Lessons from mutating a minibinder against TATA-box-binding protein

Target, TATA-box-binding protein: MVDPKESIDIENVVASTGIGQELDLESVAMDLEGADYDPEQFPGLVYRTQDPKSAALIFRSGKIVCTGAKSTDDVHQSLRIVFDKLRDLNIQVDDDPEIVVQNIVSSADLGSSLNLNAIAIGLGLENIEYEPEQFPGLVYRLDEPDVVALLFGSGKLVVTGGKRKEDAEEAVDTIVERLSDLGLLD

Starting binder: SPMTIEEVKEELRRIKDFIKKNGDKVKKDPKLWNKILYRLIWLEMEYGENPEVKDLVNIVLAMLYSL

Predicted complex (target, then binder):
Amino acid sequence: MVDPKESIDIENVVASTGIGQELDLESVAMDLEGADYDPEQFPGLVYRTQDPKSAALIFRSGKIVCTGAKSTDDVHQSLRIVFDKLRDLNIQVDDDPEIVVQNIVSSADLGSSLNLNAIAIGLGLENIEYEPEQFPGLVYRLDEPDVVALLFGSGKLVVTGGKRKEDAEEAVDTIVERLSDLGLLD
Amino acid sequence: SPMTIEEVKEELRRIKDFIKKNGDKVKKDPKLWNKILYRLIWLEMEYGENPEVKDLVNIVLAMLYSL
Repeated sequence: MVDPKESIDIENVVASTGIGQELDLESVAMDLEGADYDPEQFPGLVYRTQDPKSAALIFRSGKIVCTGAKSTDDVHQSLRIVFDKLRDLNIQVDDDPEIVVQNIVSSADLGSSLNLNAIAIGLGLENIEYEPEQFPGLVYRLDEPDVVALLFGSGKLVVTGGKRKEDAEEAVDTIVERLSDLGLLD
Repeated sequence: SPMTIEEVKEELRRIKDFIKKNGDKVKKDPKLWNKILYRLIWLEMEYGENPEVKDLVNIVLAMLYSL
């Protein structure tokens, strides 16, 4: 039997930072090679890194949001690349801007099929959304950690809203414990 | 320009419905997938202090990554 915690994969890490000054995004787009800026479609300028692979969303306020990274180390590394690119354009960027992890998206597999109808009844309707005629997944809101889990009959799940690396593992542990206590796992 | 919380929630519902109806298309088209992702992230960063917005964003993100 595969331990569900060993199936956990980080699918995306979102982090934010700020450089402390407003930006002329038209000017940045002209000078920053490979940047995409179309304000009619999206208010931010998009700059992609390749190693690690990510997308930095750069806003007029000086806020920067990095997404597409597969680890917290990668998102930090991507943002350091972006800071250096901005410094190369003579934009003032502090030596060590604060980087805040905002959302970690993870996947996992419980290793067995799930009876989502029984789970909805067992977990209590106030904590779940399950309308199988509309969508095959069951939404389960956890308080600790404060995350959302989406469960499928296959045993696959997705956890969103994590802010710490430990949140997905703790969520999976809580789900396994609750389903086991209800006799709904294995 | 700023959106009201109700306008944000309505947009999140439209994105949710779009994913439900077009999941195969979204899965197969990286440009469309990223457009949805970046919009969700932006809405979370701008309006996610509101707990209803935070909740909706996380549900829609889970649906996107379930494809």

All structures and outcomes here are computed, not measured, with each design judged at its predicted interface.

What happens if we mutate the binder's arginine 39 to lysine and tyrosine 65 to arginine? Arg39 only grazes the target's Phe42, while Tyr65 lies against its Glu11, Asn12 and Val105 and hydrogen bonds to Asn12.

Result: The pair is predicted to be harmless, and the starting design remains the parent, the best so far. Lys39 still grazes Phe42, and Arg65 rests on Asn12 and Val105 without the hydrogen bond, which suggests that bond is dispensable.

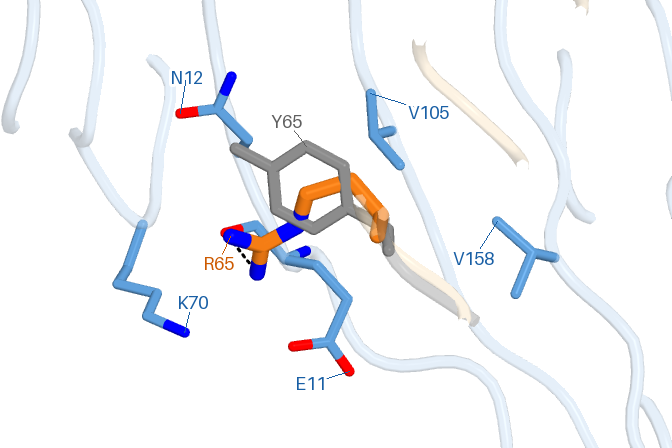
Tyrosine 65 to arginine near the target's Glu11, Asn12 and Val105, with the old side chain gray, the new one orange and target residues blue. Each close-up shows one of several predicted models, with close polar atoms joined by dashes; some don't hold up in repeat predictions, and the text doesn't count them.

How about leucine 61 to glutamine? Leu61, on the binder's third helix, leans on Thr160 in a target strand.

Result: The design ranks worse and is set aside. No reliable pose emerges, but a flexible amide may be a poor substitute for leucine's nonpolar contact.

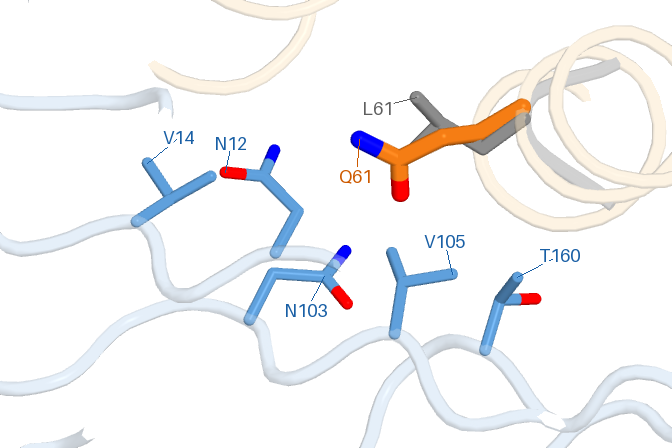
Leucine 61 to glutamine, overlaid on the parent's pose, near the target's Val105 and Thr160.

Suppose leucine 61 to glutamine comes with methionine 63 to threonine? Besides Leu61 on the target's Thr160, this involves Met63, which touches Phe135 in a target loop.

Result: Predicted binding is weaker than the parent's, again with an uncertain pose. Gln61 already falls behind alone, so we learn little about Thr63.

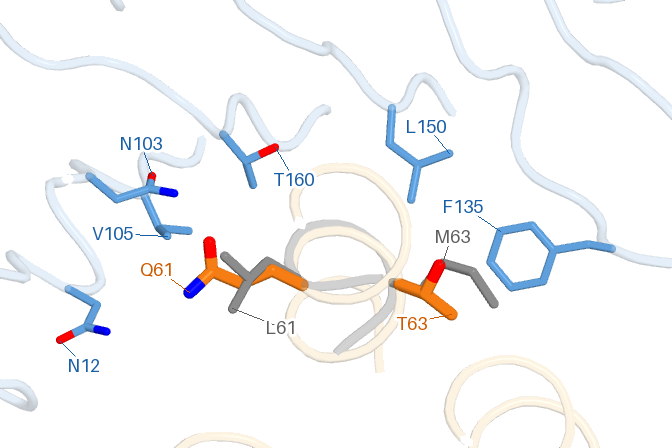
Leucine 61 to glutamine and methionine 63 to threonine, overlaid on the parent's pose, near the target's Phe135 and Thr160.

What does tyrosine 65 to valine do? It removes the ring that meets the target's Glu11, Asn12 and Val105, along with the hydroxyl.

Result: The design ranks about level, so the parent stays. Val65 keeps Glu11 and Val105, and the binder's Leu61 now reaches Val105 too. A ring seems optional here.

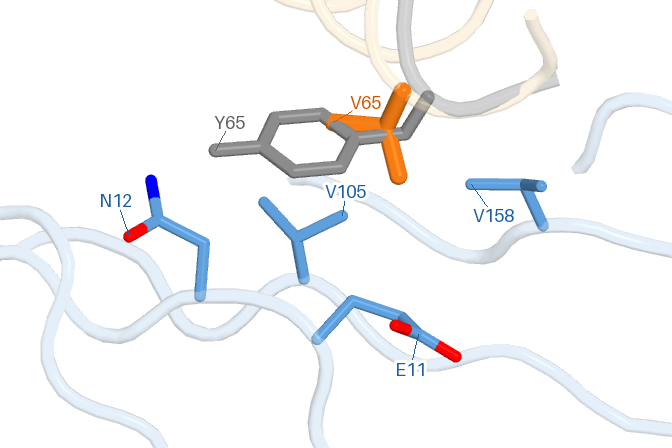
Tyrosine 65 to valine, beside the target's Glu11, Asn12 and Val105.

And leucine 61 to histidine with tyrosine 65 to glutamate? These neighbors on the third helix cover the target's Thr160 and the patch around Asn12.

Result: The prediction is essentially unchanged, and so is the parent. His61 settles on the target's Val105, while Glu65 touches Val105 and hydrogen bonds to Asn12. Position 61 can evidently hold some polarity, at least in this pairing, so polarity alone cannot explain the glutamine result.

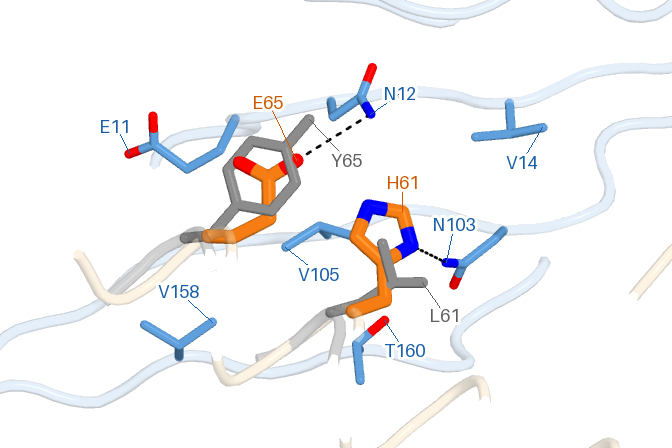
Leucine 61 to histidine and tyrosine 65 to glutamate, near the target's Asn12, Val105 and Thr160.

What follows from tyrosine 38 to glutamine plus isoleucine 59 to phenylalanine? Tyr38, on the second helix, nestles among the target's Phe42, Val46, Ala55, Leu57 and Thr67 and hydrogen bonds to Arg48. Ile59 touches the target's Val139.

Result: This design comes out behind in the prediction, with no dependable pose, and is dropped. Stripping a ring from a largely nonpolar pocket could be the cause, as could crowding at 59.

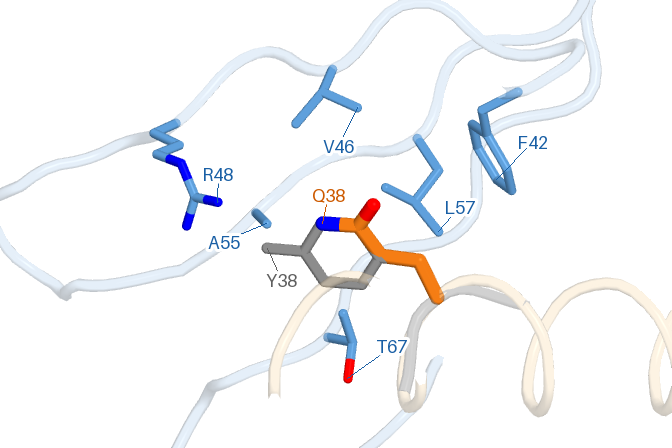
Tyrosine 38 to glutamine, overlaid on the parent's pose, among the target's Phe42, Val46, Arg48 and Leu57.

Where does isoleucine 41 to serine lead? Ile41, on the second helix, sits on the target's Val14, Val65 and Thr67.

Result: The mutation is predicted to be neutral and is not kept. Ser41 gives up the valines but hydrogen bonds to Thr67, which may offset the lost packing.

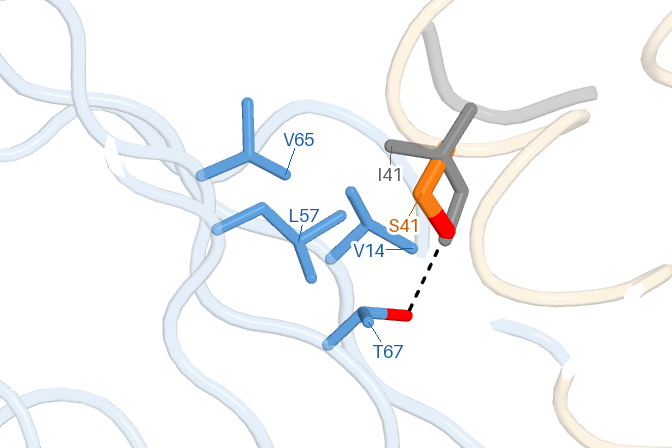
Isoleucine 41 to serine, facing the target's Val14, Val65 and Thr67.

What about asparagine 34 to aspartate with tyrosine 38 to phenylalanine? Asn34 only brushes the target's Arg48, to which Tyr38 hydrogen bonds from its pocket.

Result: Predicted binding is far stronger, and this design becomes the parent. Asp34 forms a salt bridge with Arg48, and Phe38 keeps the pocket contacts without the hydroxyl. The division of labor looks sensible, a charge for the arginine and a plain ring for the pocket, though neither mutation can be credited alone.

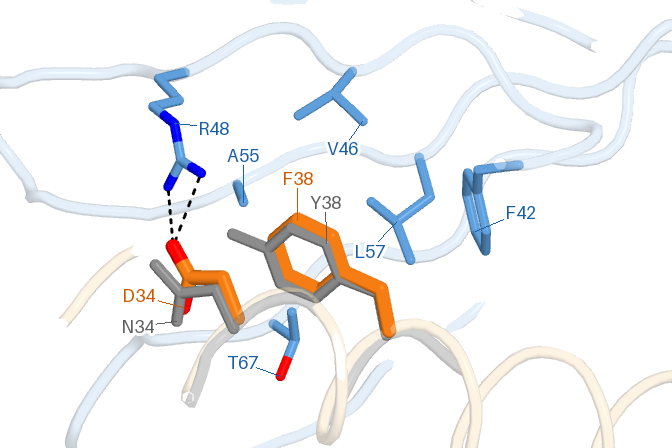
Asparagine 34 to aspartate and tyrosine 38 to phenylalanine, with the target's Phe42, Arg48 and Leu57.

How do alanine 62 to serine and methionine 63 to arginine fare? In the parent, Ala62 tucks against the target's Leu150 and Val158, and Met63 against Phe135.

Result: The design ranks far worse and is discarded. Ser62 keeps only Leu150. Arg63 still meets Phe135, but the binder's Lys20 leaves that ring and its Lys16 loses a salt bridge to the target's Glu129. A hydroxyl and a charge probably suit this greasy surface poorly.

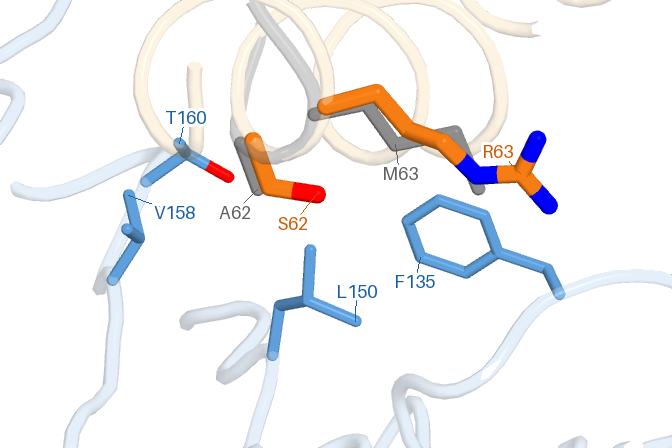
Alanine 62 to serine and methionine 63 to arginine, near the target's Phe135, Leu150 and Val158.

What if we combine lysine 20 to serine with tyrosine 65 to isoleucine? Lys20 reaches from the first helix to the target's Phe135, and Tyr65 occupies the patch around its Asn12.

Result: This is expected to be a much weaker binder, with no trustworthy pose, so the parent stands. Since position 65 accepted valine in an earlier parent, suspicion falls on losing lysine's long chain, but the pairing leaves that unproven.

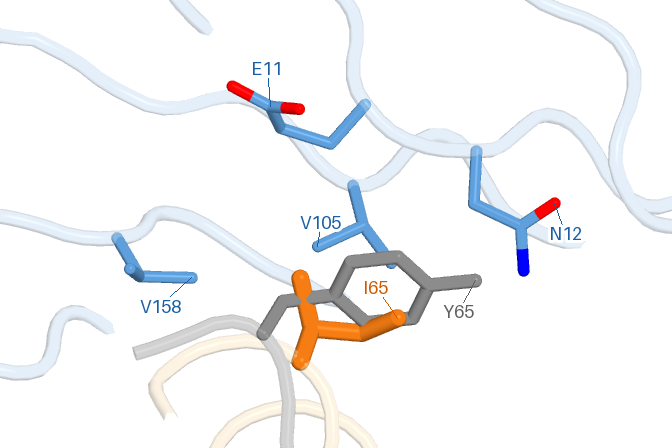
Tyrosine 65 to isoleucine, near the target's Glu11, Asn12 and Val105.

Now consider isoleucine 41 to tryptophan and alanine 62 to isoleucine: what would you expect? Ile41 contacts the target's Val14, Leu57, Val65 and Thr67, and Ala62 its Leu150 and Val158.

Result: The pair is predicted to be very harmful and is dropped. The binder finds no convincing placement. Both mutations add bulk against the target's strands, and either might prop the helices away.

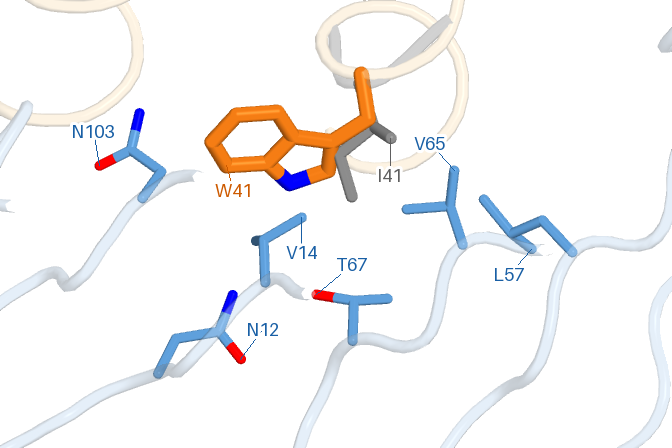
Isoleucine 41 to tryptophan, overlaid on the parent's pose, by the target's Val14, Leu57, Val65 and Thr67.

What does methionine 63 to histidine do by itself? The old side chain rests on the target's Phe135.

Result: The design comes out far behind in the prediction and is not kept. His63 touches the target's Phe42 instead, and the binder's Lys54 loses its salt bridge to the target's Asp146. This suggests a shifted binder, perhaps because flexible, nonpolar methionine fits Phe135 better.

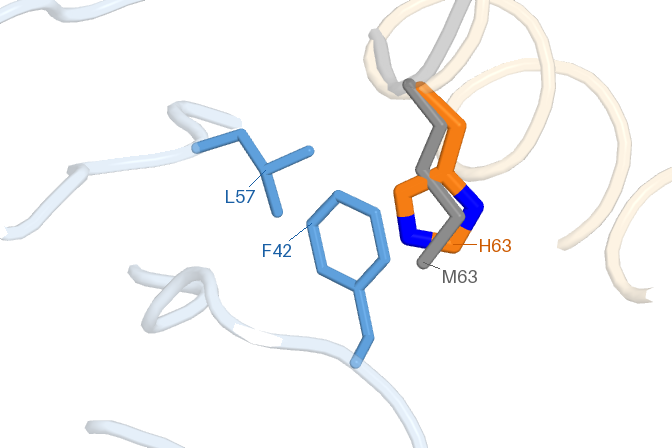
Methionine 63 to histidine, with the old binder overlaid on the new pose, near the target's Phe42 and Leu57.

And isoleucine 59 to valine? This trims one carbon from the side chain touching the target's Val139.

Result: The design ranks better and takes over as parent. Val59 keeps Val139, and the binder's Glu44 regains a hydrogen bond to the target's Asn103. The smaller residue may let the helices seat more comfortably.

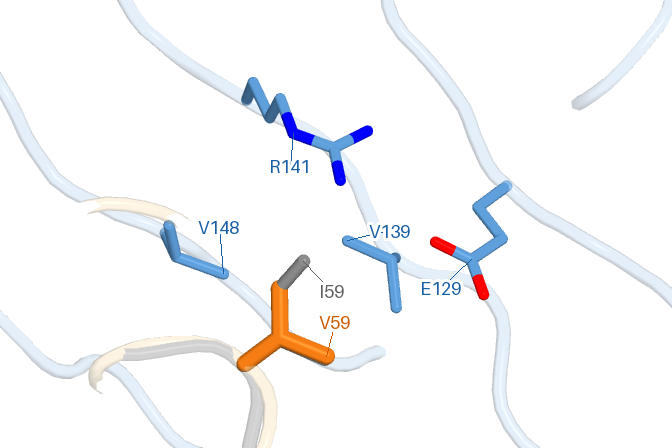
Isoleucine 59 to valine, near the target's Val139 and Val148.

What comes of aspartate 34 to leucine with leucine 61 to phenylalanine? Asp34 pairs with the target's Arg48, and Leu61 lies on its Thr160.

Result: Predicted binding is much weaker, the pose is unresolved, and the parent stays. Leucine cannot make the salt bridge, and phenylalanine may be too large at 61; either could be responsible.

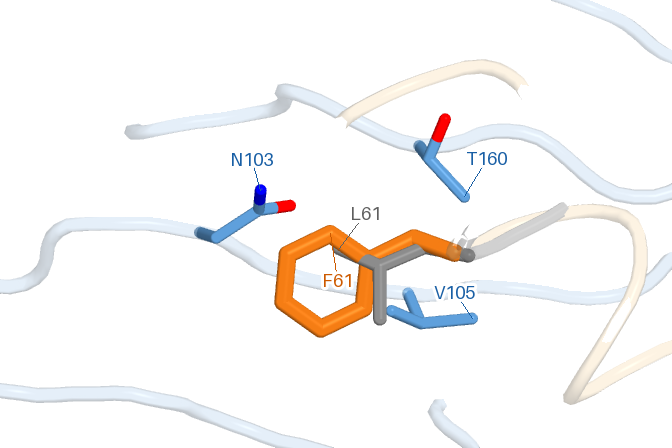
Leucine 61 to phenylalanine, overlaid on the parent's pose, near the target's Asn103, Val105 and Thr160.

How about phenylalanine 38 to aspartate and serine 66 to leucine? Phe38 fills the pocket beside the target's Arg48, and Ser66 touches its Phe152.

Result: This design ranks far worse and is set aside. Asp38 makes a salt bridge with Arg48 but retains only Leu57 from the pocket, while Leu66 adds the target's Leu150 and Val158. The new contacts probably cannot repay the loss of the ring.

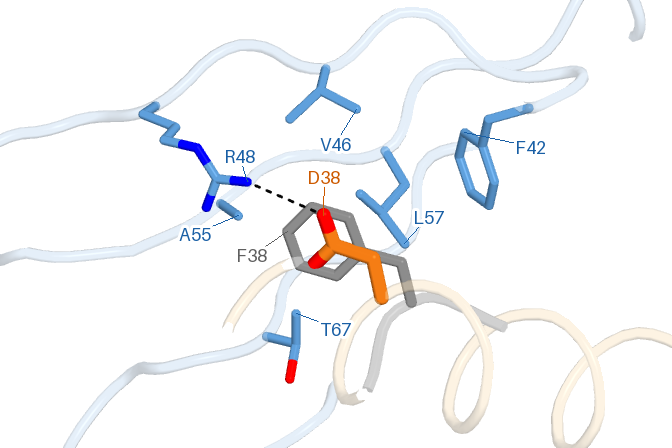
Phenylalanine 38 to aspartate, among the target's Phe42, Val46, Arg48 and Leu57.

What would phenylalanine 18 to tyrosine and tryptophan 42 to tyrosine do? The binder's Phe18 has no lasting target contact, while its Trp42 lies against the target's Phe42, Pro43 and Phe59.

Result: The pair is predicted to be helpful and is carried forward. Tyr42 keeps the same partners and Tyr18 stays off the interface, so the contacts do not explain the gain.

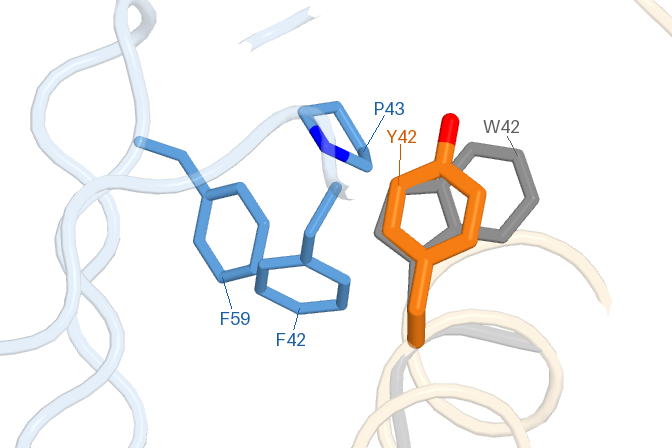
Tryptophan 42 to tyrosine, against the target's Phe42, Pro43 and Phe59.

What about glutamate 44 to alanine with aspartate 55 to arginine? Glu44 hydrogen bonds to the target's Asn103, and Asp55 forms a salt bridge with its Arg141.

Result: The design comes out ahead in the prediction and becomes the parent. Ala44 makes no consistent contact, Arg55 lies against Arg141 despite their like charges, and the binder's Val59 gains the target's Val148. Arginines can stack, but these contacts offer no clear explanation.

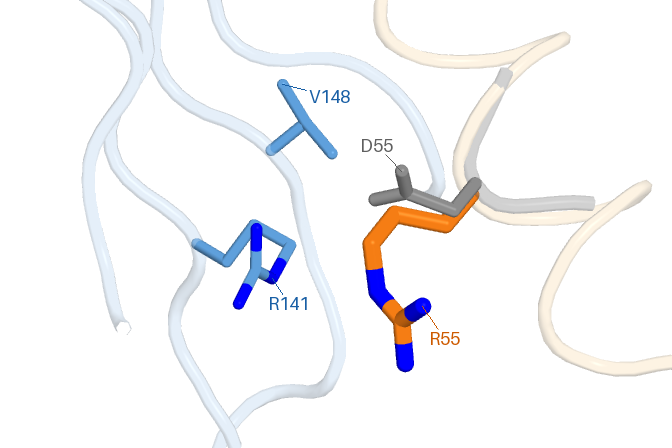
Aspartate 55 to arginine, near the target's Arg141 and Val148.

And lysine 20 to valine with alanine 62 to glutamine? Lys20 touches the target's Phe135, and Ala62 its Leu150 and Val158.

Result: The design is expected to be a far weaker binder, so the parent is retained. Val20 still touches Phe135, and Gln62 adds hydrogen bonds to the target's Thr160 and the backbone of Val148. Yet the binder's Lys16 and Lys54 lose their salt bridges and Ile41 leaves the target's Val14, suggesting that glutamine's bulk may displace the binder.

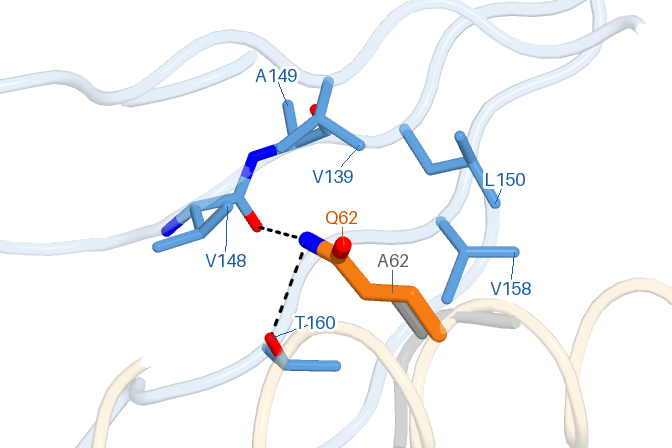
Alanine 62 to glutamine, among the target's Val148, Leu150, Val158 and Thr160.

The best design overall is this last parent, which ranks far better than the start and has a confidently predicted interface. It carries Tyr18, Asp34, Phe38, Tyr42, Ala44, Arg55 and Val59.

Final binder: SPMTIEEVKEELRRIKDYIKKNGDKVKKDPKLWDKILFRLIYLAMEYGENPEVKRLVNVVLAMLYSL

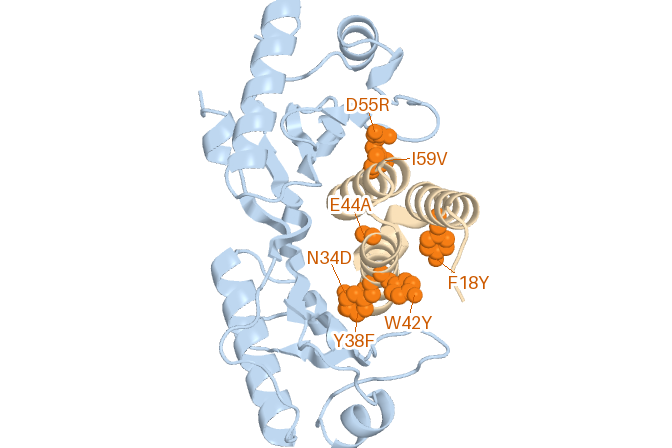
The final complex, with the target pale blue, the binder pale orange and side chains that differ from the start as orange spheres.

So what does this target want? The predictions favor a largely nonpolar face built from the binder's second and third helices: phenylalanine at 38 for the pocket around the target's Leu57, an aromatic at 42 for its Phe42, Pro43 and Phe59, valine at 59 for Val139, leucine at 61 for Thr160, alanine at 62 for Leu150 and Val158, and methionine at 63, alongside Lys20, for Phe135. Around this face, the binder's Asp34, Lys16 and Lys54 pair with the target's Arg48, Glu129 and Asp146, and its Asn58 hydrogen bonds to Asn103, though Lys16, Lys54 and Asn58 are never varied.

Position 65 accepts several chemistries, 41 tolerates serine, and the polar bonds from 44 and 55 appear expendable. The predictions disfavor histidine at 63 and glutamine at 61 and, on the evidence of paired mutations only, losing the ring at 38, shortening Lys20, or enlarging 41 or 62. They favor preserving the nonpolar fit over adding a hydrogen bond or salt bridge at its expense.